# Designing a minibinder for a SET domain-containing protein

The target is a SET domain-containing protein from Clupeocephala, possibly a single domain of it.

Target sequence: HRGDQKPSPHKVNYASRGVFAESDIFKGDFILEYRGDLIDPEESKRRRRIYHNSLKGFMFDFIWHGKFWTIDAARDDGTLGRLVNDDHINPNCKMKRIMVEGKPHLCLFALKDITPGDEIRYNYGDADCPWRNQVRIPWSCIRIL

Starting minibinder sequence: MLEKYLERFFKKVLDNLNPEKTVAQYRRAFLFQYGDDLTPEEIKEVARRFEEFRPEYERRVNQ

Backbone model:
């Protein structure tokens, strides 16, 4: 286990089941990385058979090179990305796939200016996924409306 | 433009079936890939199209 992690360029903290801005964050800024294991489709399938439903909510699927890859954040590595809450109505950041050294990374970017004290929230896009509700109590998908 | 993206994506799902994934998870992956370029109306259309796709997907994974 590596004890190091790359710090966010913006000040954020975890408080009372949320991640909050400690400094101004401007529209378009990088906020945090959603860290986890980058796994291929077969490993994702294998882990989904084993994981309790509460852990499946930490698996974020995306397309890369024509395949369905996953960032699996089920293991608590102490980083903040996995702790960011959902907001399907008025999120202030958005998850994006960013290529770093030839590999995909999932990173949150500000959708609007964020002031100190604001909670960081993005739209999970998974309102219909039962394990998501069991792991976190937000229910929603803005895109269903 | 949206129709082409949807048809290509659904074909990829059906060509690479994963019984452990749900239609909602695939809709999330689609919107993650393409959602930045979609209007609110197109996002509603995506939701409708994934619900239309659900029966075929579920039939295929239950074979």
């Amino acid at each position: 286990h590596r004890g190091d992690q790359k710090p966010s360029p913006h000040k954020v903290n975890y408080a009372s089941r949320g991640v909050f801005a400690e400094s101004d964050i401007f529209k378009g800024d990088f906020i945090l990385e959603y860290r986890g294991d980058l796994i291929d489709p077969e490993e994702s399938k294998r882990r989904r058979r084993i994981y309790h439903n509460s852990l499946k909510g930490f698996m974020f699927d995306f397309i890369w090179h024509g395949k369905f890859w996953t960032i699996d954040a089920a293991r608590d590595d102490g980083t903040l990305g996995r702790l960011v809450n959902d907001d399907h109505i008025n999120p202030n950041c958005k998850m994006k796939r960013i290529m770093v050294e030839g590999k995909p990374h999932l990173c949150l970017f500000a959708l609007k200016d964020i002031t100190p004290g604001d909670e960081i929230r993005y739209n999970y896009g998974d309102a219909d996924c039962p394990w998501r509700n069991q792991v976190r109590i937000p229910w929603s998908c803005i895109r269903i409306l | 433009m949206l129709e082409k993206y949807l048809e290509r994506f659904f074909k990829k799902v059906l060509d690479n079936l994963n019984p452990e994934k749900t239609v909602a998870q695939y809709r999330r992956a689609f919107l993650f890939q393409y959602g930045d370029d979609l209007t609110p109306e197109e996002i509603k259309e995506v939701a409708r199209r994934f619900e239309e796709f659900r029966p075929e997907y579920e039939r295929r994974v239950n074979q």

All structures and binding outcomes here are computed predictions, not measurements.

## Candidate 1: Leu17→Pro + Gln33→Glu

This variant's predicted affinity for the target increases over that of the starting design, which cannot be placed reliably on the target. On the binder's second helix, Glu33 rests against target Ile63 and forms a salt bridge with target Arg97. The binder's Pro17, in a loop, only grazes target Lys45. The charge pair may help position the helix, and proline may stiffen the loop, but their contributions cannot be separated. This candidate becomes the template, the best design so far, on which further substitutions are made.

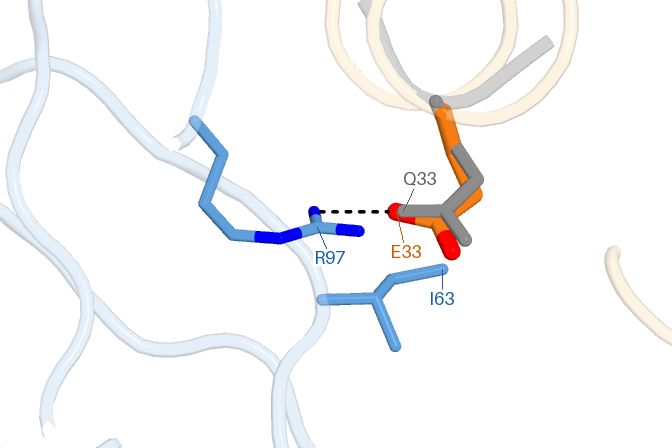
Gln33→Glu beside target Ile63 and Arg97, with the old side chain in gray, the new one in orange and target residues in blue. Here and below, any dashes link polar atoms that lie close in one sampled model; the text goes by what most predictions agree on, which may be fewer bonds.

## Candidate 2: Lys21→His + Arg28→Asn

Relative to the template, modelled binding deteriorates sharply. In the template, the binder's loop residue Lys21 pairs with target Asp61 and lies against target Arg48. Binder Arg28, on helix 2, contacts target Phe60, Tyr124, Gly125 and Asp126 and hydrogen-bonds to the Tyr124 backbone. The variant has no dependable binding position. Both replacements are shorter and largely uncharged, so lost reach or lost charge at either site could be responsible.

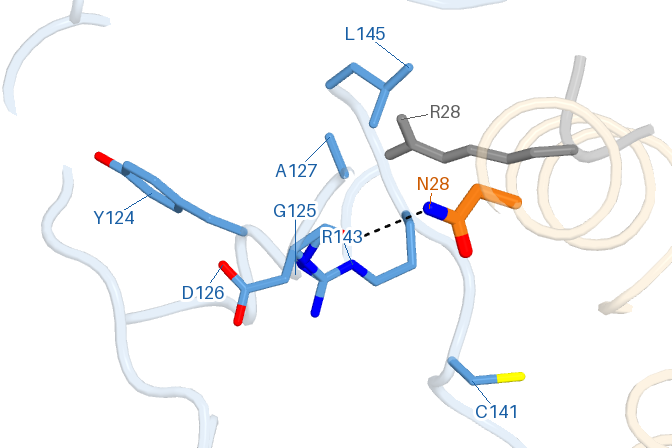
Arg28→Asn, with target residues including Tyr124, Gly125 and Asp126.

## Candidate 3: Ala29→Ile

For this variant, the predicted strength of binding grows greatly. The binder's Ala29, on helix 2, scarcely reaches target Asp61 and Phe68, whereas isoleucine packs against both. The larger, branched side chain probably fills space that a methyl group leaves empty.

Nearby contacts adjust too. Binder Arg28 moves its hydrogen bond from the backbone of target Tyr124 to that of target Asp61, and binder Glu33 gains one to the backbone of target Ile63. Ile29 joins the template.

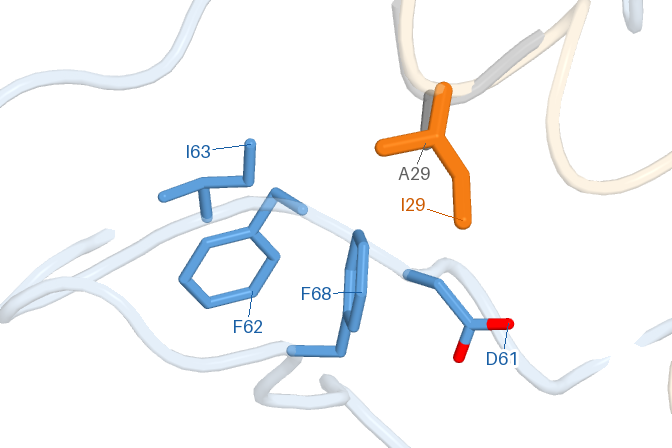
Ala29→Ile with target Asp61, Phe62, Ile63 and Phe68.

## Candidate 4: Glu33→Arg

In silico, this variant's affinity declines steeply relative to the template. Binder Glu33 has a salt bridge to target Arg97, along with packing and a backbone hydrogen bond at target Ile63. With arginine there, no convincing complex emerges. A likely reason is that the reversal brings a positive charge up against the target's own arginine.

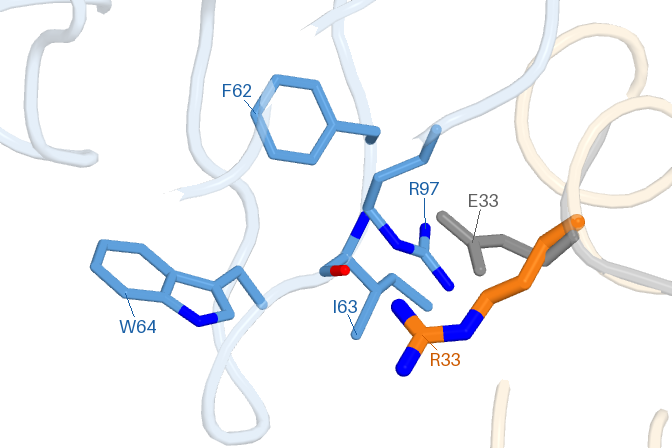
Glu33→Arg laid onto the template's pose, with target Phe62, Ile63, Trp64 and Arg97.

## Candidate 5: Phe32→Tyr

When introduced into this binder, Phe32→Tyr is predicted to impair binding. Phe32 projects from binder helix 2 into a largely hydrophobic site formed by target Phe60, Phe62, Met95, Lys96, Arg97 and Leu106. Tyrosine hydrogen-bonds to the backbones of target Met95 and Arg97, but stops packing against Lys96, Arg97 and Leu106. Burying a hydroxyl means stripping water from it, and the new bonds apparently do not repay that cost and the lost packing.

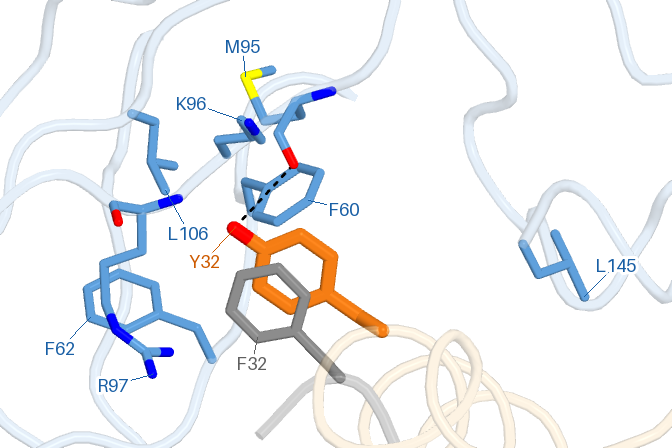
Phe32→Tyr, with target residues including Phe60, Phe62, Met95 and Arg97.

## Candidate 6: Phe32→Trp + Glu33→His

The variant's computed affinity for the target decreases. Binder Trp32 touches the same residues as phenylalanine and adds a hydrogen bond to the backbone of target Met95. Binder His33 keeps glutamate's interactions with target Ile63 but loses the salt bridge to target Arg97, while binder Ile29 now reaches Ile63 too. The bulkier ring may fit less comfortably, or histidine may suit its site less well; this pair alone cannot tell us which.

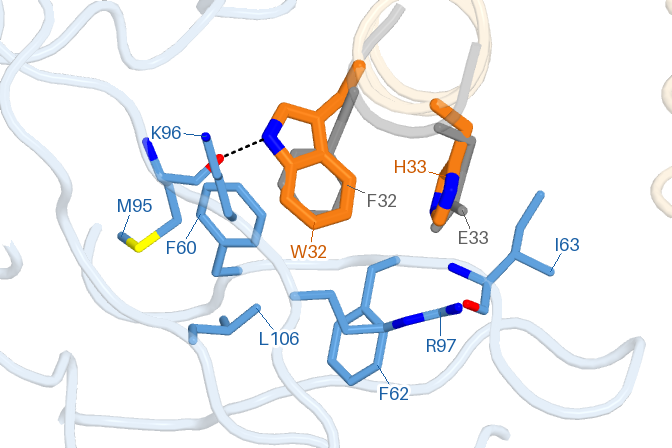
Phe32→Trp + Glu33→His, with target residues including Phe62, Ile63, Met95 and Arg97.

## Candidate 7: Phe32→Leu + Glu33→Ser

Against the template, predicted binding deteriorates severely. The binder gives up both the aromatic ring beside target Phe60 and Phe62 and the acid that pairs with target Arg97, and its placement becomes uncertain. Leucine is hydrophobic but smaller and not flat, and serine is short and neutral. Trimming both neighbours plausibly leaves too little to seat helix 2.

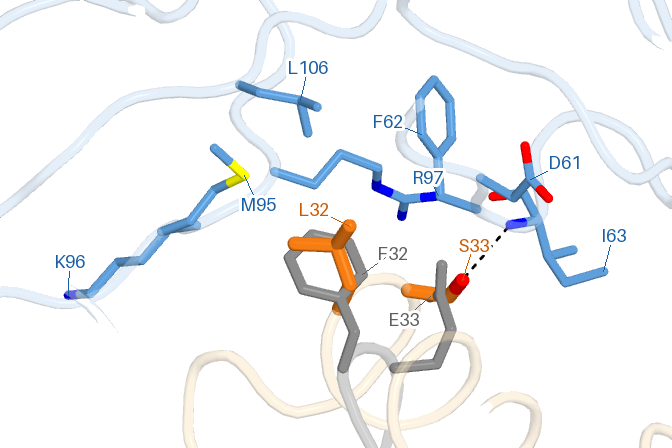
Phe32→Leu + Glu33→Ser, with target residues including Phe62, Ile63, Met95 and Arg97.

## Candidate 8: Phe32→Asn

For this variant, the expected strength of binding shrinks drastically. Asparagine replaces the binder's ring with a small polar amide, a poor match for target Phe60, Phe62, Met95 and Leu106, and no reliable pose remains. Because nothing else changes, the result points to binder Phe32 as an anchor of the interface.

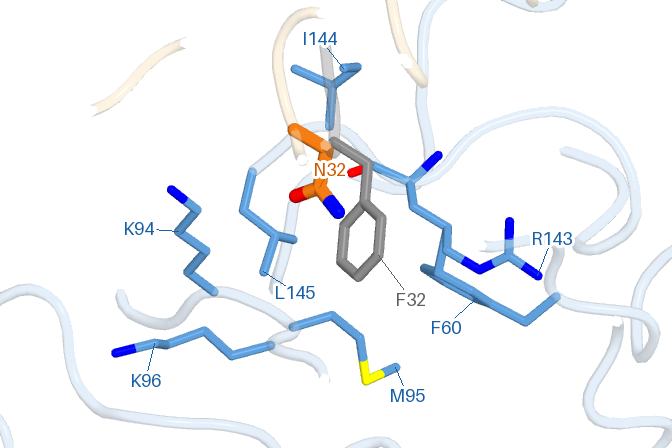
Phe32→Asn, with target residues including Phe60, Lys94, Met95 and Lys96.

## Candidate 9: Arg27→Gln + Arg28→His

In silico, affinity falls far below the template's. Binder position 27, on helix 2, makes no lasting target contact as either residue. Binder His28 still lies against target Phe60, Tyr124 and Gly125, but hydrogen-bonds to the target backbone at Tyr124 instead of Asp61. Losing arginine's reach may matter, as may removing positive charge near an acidic stretch of the target. The modest contact changes do not explain so large a drop.

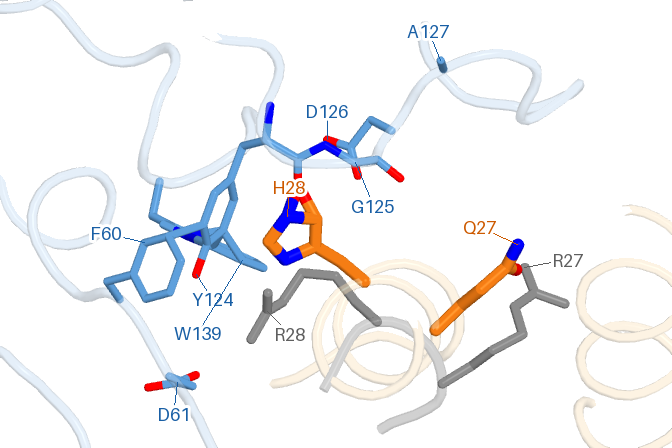
Arg27→Gln + Arg28→His, with target residues including Phe60, Asp61, Tyr124 and Gly125.

## Candidate 10: Arg28→Val

Introducing Arg28→Val impairs modelled binding. The binder's valine only brushes target Tyr124, giving up arginine's packing against target Phe60 and Gly125 and its hydrogen bond to the backbone of target Asp61. This single change suggests that the position benefits from a long side chain ending in hydrogen-bond donors.

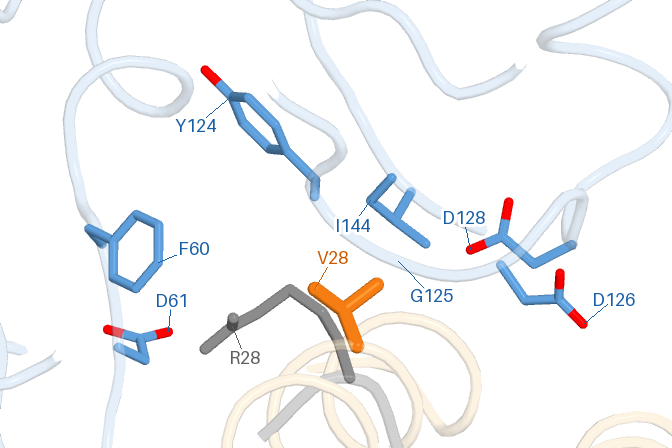
Arg28→Val, with target residues including Phe60, Asp61, Tyr124 and Gly125.

## Candidate 11: Lys12→Leu + Arg54→Phe

The variant's predicted affinity for the target increases. On binder helix 1, Leu12 packs against target Ile63, Gly66 and Phe68 as lysine does, though without lysine's hydrogen bond to the Gly66 backbone. Binder Asn16 now bonds to that backbone and contacts target Phe68. Binder Ile29 gains contact with target Ile63, while binder Glu20 loses its packing against target Arg48.

Position 54, on binder helix 3, has no persistent target contact before or after. Leucine's match to a hydrophobic patch is therefore an appealing explanation, but neither substitution is tested alone. Both enter the template.

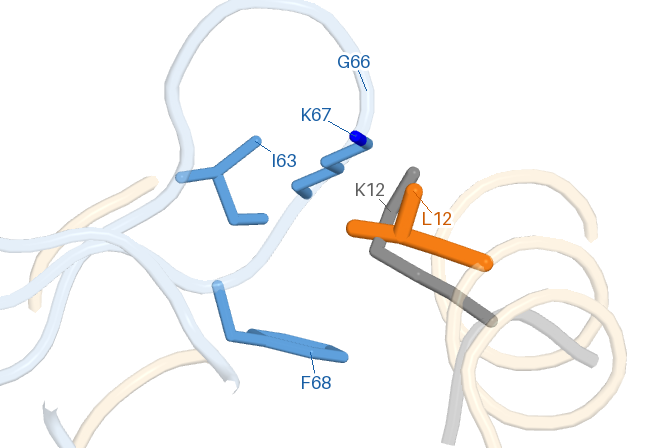
Lys12→Leu with target Ile63, Gly66, Lys67 and Phe68.

## Candidate 12: Val13→Tyr + Arg28→Lys

Relative to the new template, computed binding deteriorates. On binder helix 1, Val13 sits against target Phe68, which the larger tyrosine hardly touches. Binder Lys28 keeps the positive charge but leaves target Phe60 and Asp61, contacting target Tyr124 and Gly125 and bonding to the Tyr124 backbone.

The whole binder shifts: its Asn16 loses the bond to target Gly66, and its Lys21 approaches the like-charged target Arg48. New packing of binder Glu20 on target Arg48 and binder Lys21 on target Asp61 evidently does not compensate. Either substitution could drive the movement.

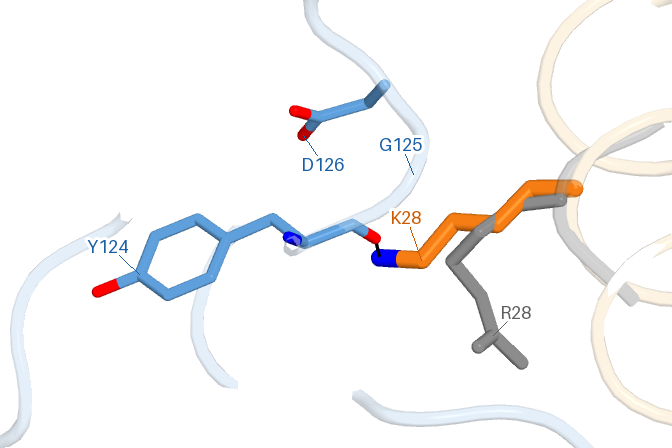
Arg28→Lys with target Tyr124, Gly125 and Asp126, the old binder laid onto the new pose.

## Candidate 13: Phe32→Trp

With tryptophan alone, the predicted strength of binding shrinks. Binder Trp32 retains all of phenylalanine's partners and again adds a hydrogen bond to the backbone of target Met95. Binder Glu33 is intact this time, so the loss belongs to tryptophan. The contacts do not reveal why, though the larger ring may crowd the site.

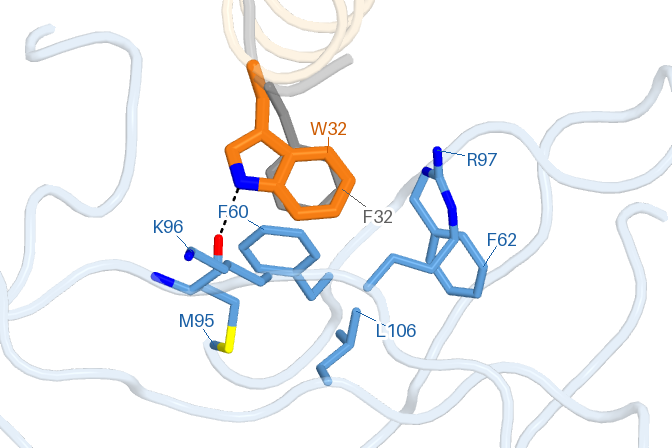
Phe32→Trp with target Phe60, Phe62, Met95, Lys96, Arg97 and Leu106.

## Candidate 14: Glu20→Asp

In silico, this variant's affinity is about on par with the template's. The binder's loop residue Glu20 forms a salt bridge with target Arg49, while aspartate, one methylene shorter, holds no consistent contact. That bridge seems to contribute little, as is common for charge pairs exposed to water. The template keeps Glu20.

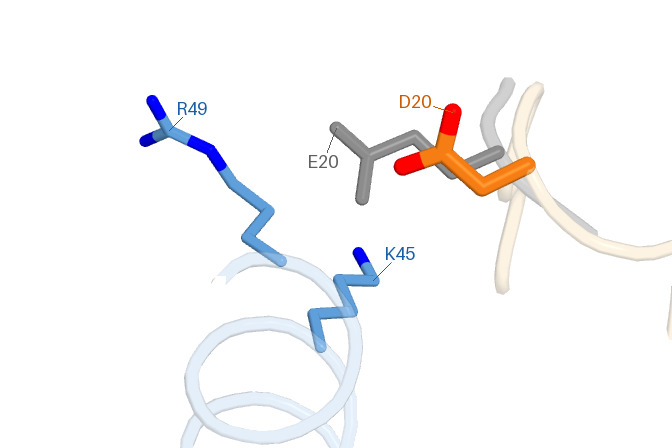
Glu20→Asp with target Lys45 and Arg49.

## Candidate 15: Arg27→Ile + Phe32→Gln

Together, these substitutions are predicted to impair binding severely. Of phenylalanine's partners, binder Gln32 retains only target Phe60. The binder changes position, its Ile27 meets target Trp131, and its Glu33 loses the hydrogen bond to target Ile63. The result fits the poor showing of another amide, asparagine, at position 32, although an effect of Ile27 cannot be excluded.

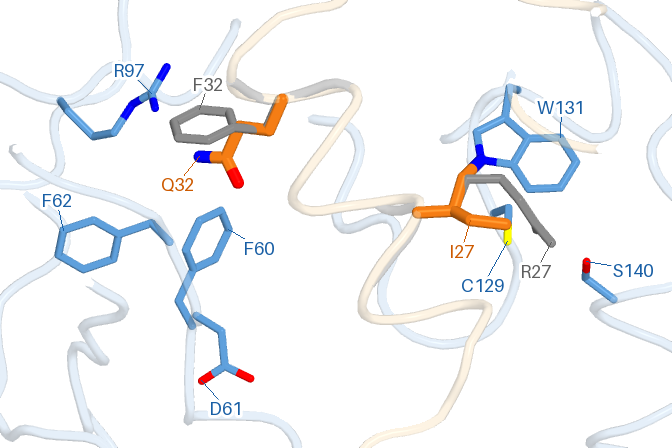
Arg27→Ile + Phe32→Gln, with target residues including Phe60, Phe62 and Trp131, the old binder laid onto the new pose.

## Candidate 16: Glu33→Met

The variant's modelled affinity for the target is roughly maintained. Binder Met33 gives up the salt bridge to target Arg97 and the hydrogen bond to target Ile63, but packs against target Phe62 as well as Ile63. Hydrophobic contact appears to offset the lost polar interactions. An acid is thus not essential here, which supports repulsion as the trouble with arginine in candidate 4. The template keeps Glu33.

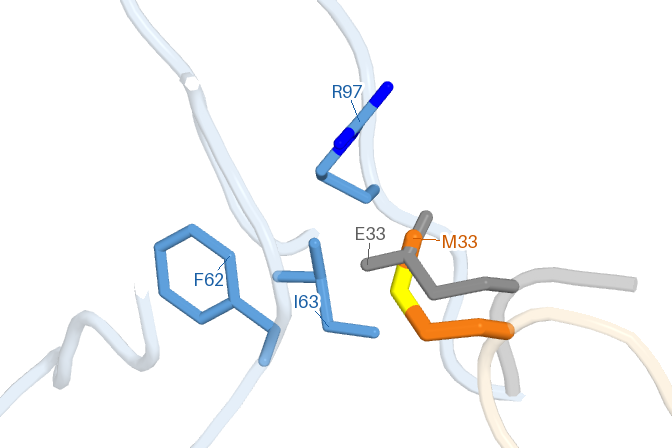
Glu33→Met with target Phe62, Ile63 and Arg97.

## Candidate 17: Lys21→Glu + Phe32→Leu

Compared with the template, predicted binding deteriorates sharply. At binder position 21, a salt bridge with target Asp61 gives way to two neighbouring negative charges. Binder Leu32 contacts target Phe62, Met95 and Lys96 but misses Phe60, Arg97 and Leu106. The binder moves, bringing its Ala24 against target Asp126, and its Asn16, Arg28 and Glu33 all lose their hydrogen bonds to the target backbone. Repulsion and an underfilled hydrophobic site may both contribute.

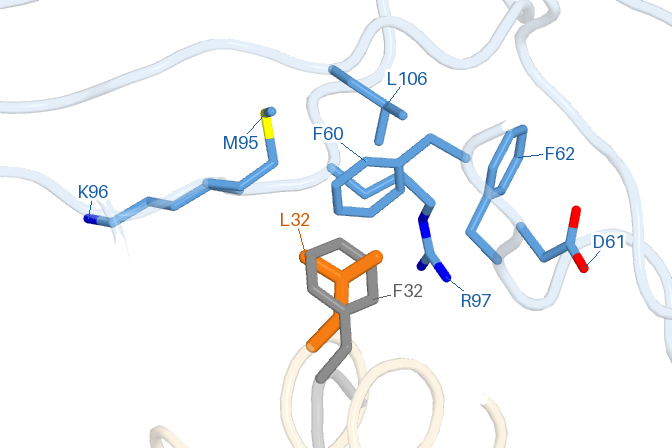
Phe32→Leu, with target residues including Phe60, Phe62, Met95 and Leu106.

## The final design and what the target wants

The best design is candidate 11, which carries Lys12→Leu + Leu17→Pro + Ala29→Ile + Gln33→Glu + Arg54→Phe. It is predicted to bind far better than the starting design, and its interface is modelled with confidence.

Final sequence: MLEKYLERFFKLVLDNPNPEKTVAQYRRIFLFEYGDDLTPEEIKEVARRFEEFFPEYERRVNQ

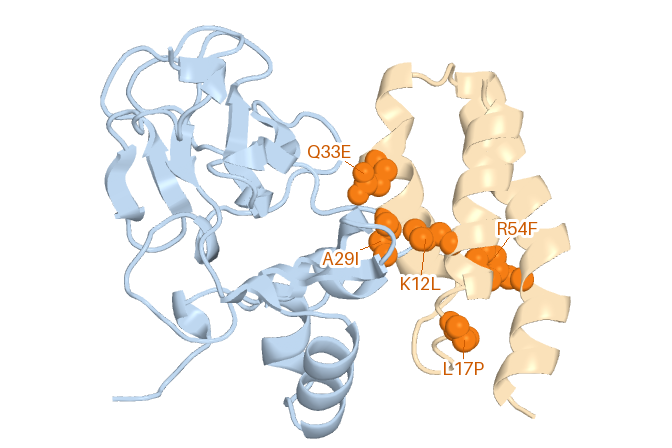
The final complex, with the target in pale blue, the binder in pale orange and side chains that differ from the start as orange spheres.

The predictions favor an interface centred on binder helix 2. Position 32 prefers phenylalanine, set among target Phe60, Phe62, Met95 and Leu106; every candidate with a larger, smaller or more polar residue there fares worse. Position 29 favors isoleucine over alanine, ultimately contacting target Asp61, Phe62, Ile63 and Phe68. Position 28 does best with arginine, which reaches the backbone of target Asp61, although only valine is tested there alone. Position 33 accepts glutamate or methionine.

Around this core, the predictions favor hydrophobic residues on binder helix 1, where Phe9, Leu12 and Val13 cover the patch around target Phe68 and the nearby binder Asn16 bonds to target Gly66. Binder Lys21 appears worth keeping opposite target Asp61, though it is never changed alone, while binder Glu20's salt bridge seems dispensable. Binder Asp36 pairs with target Lys94 but is untested.

The predictions disfavor like charges facing target Arg97 or, less certainly, target Asp61. They also disfavor shortening binder Arg28 and replacing binder Phe32, even when the replacement adds a hydrogen bond.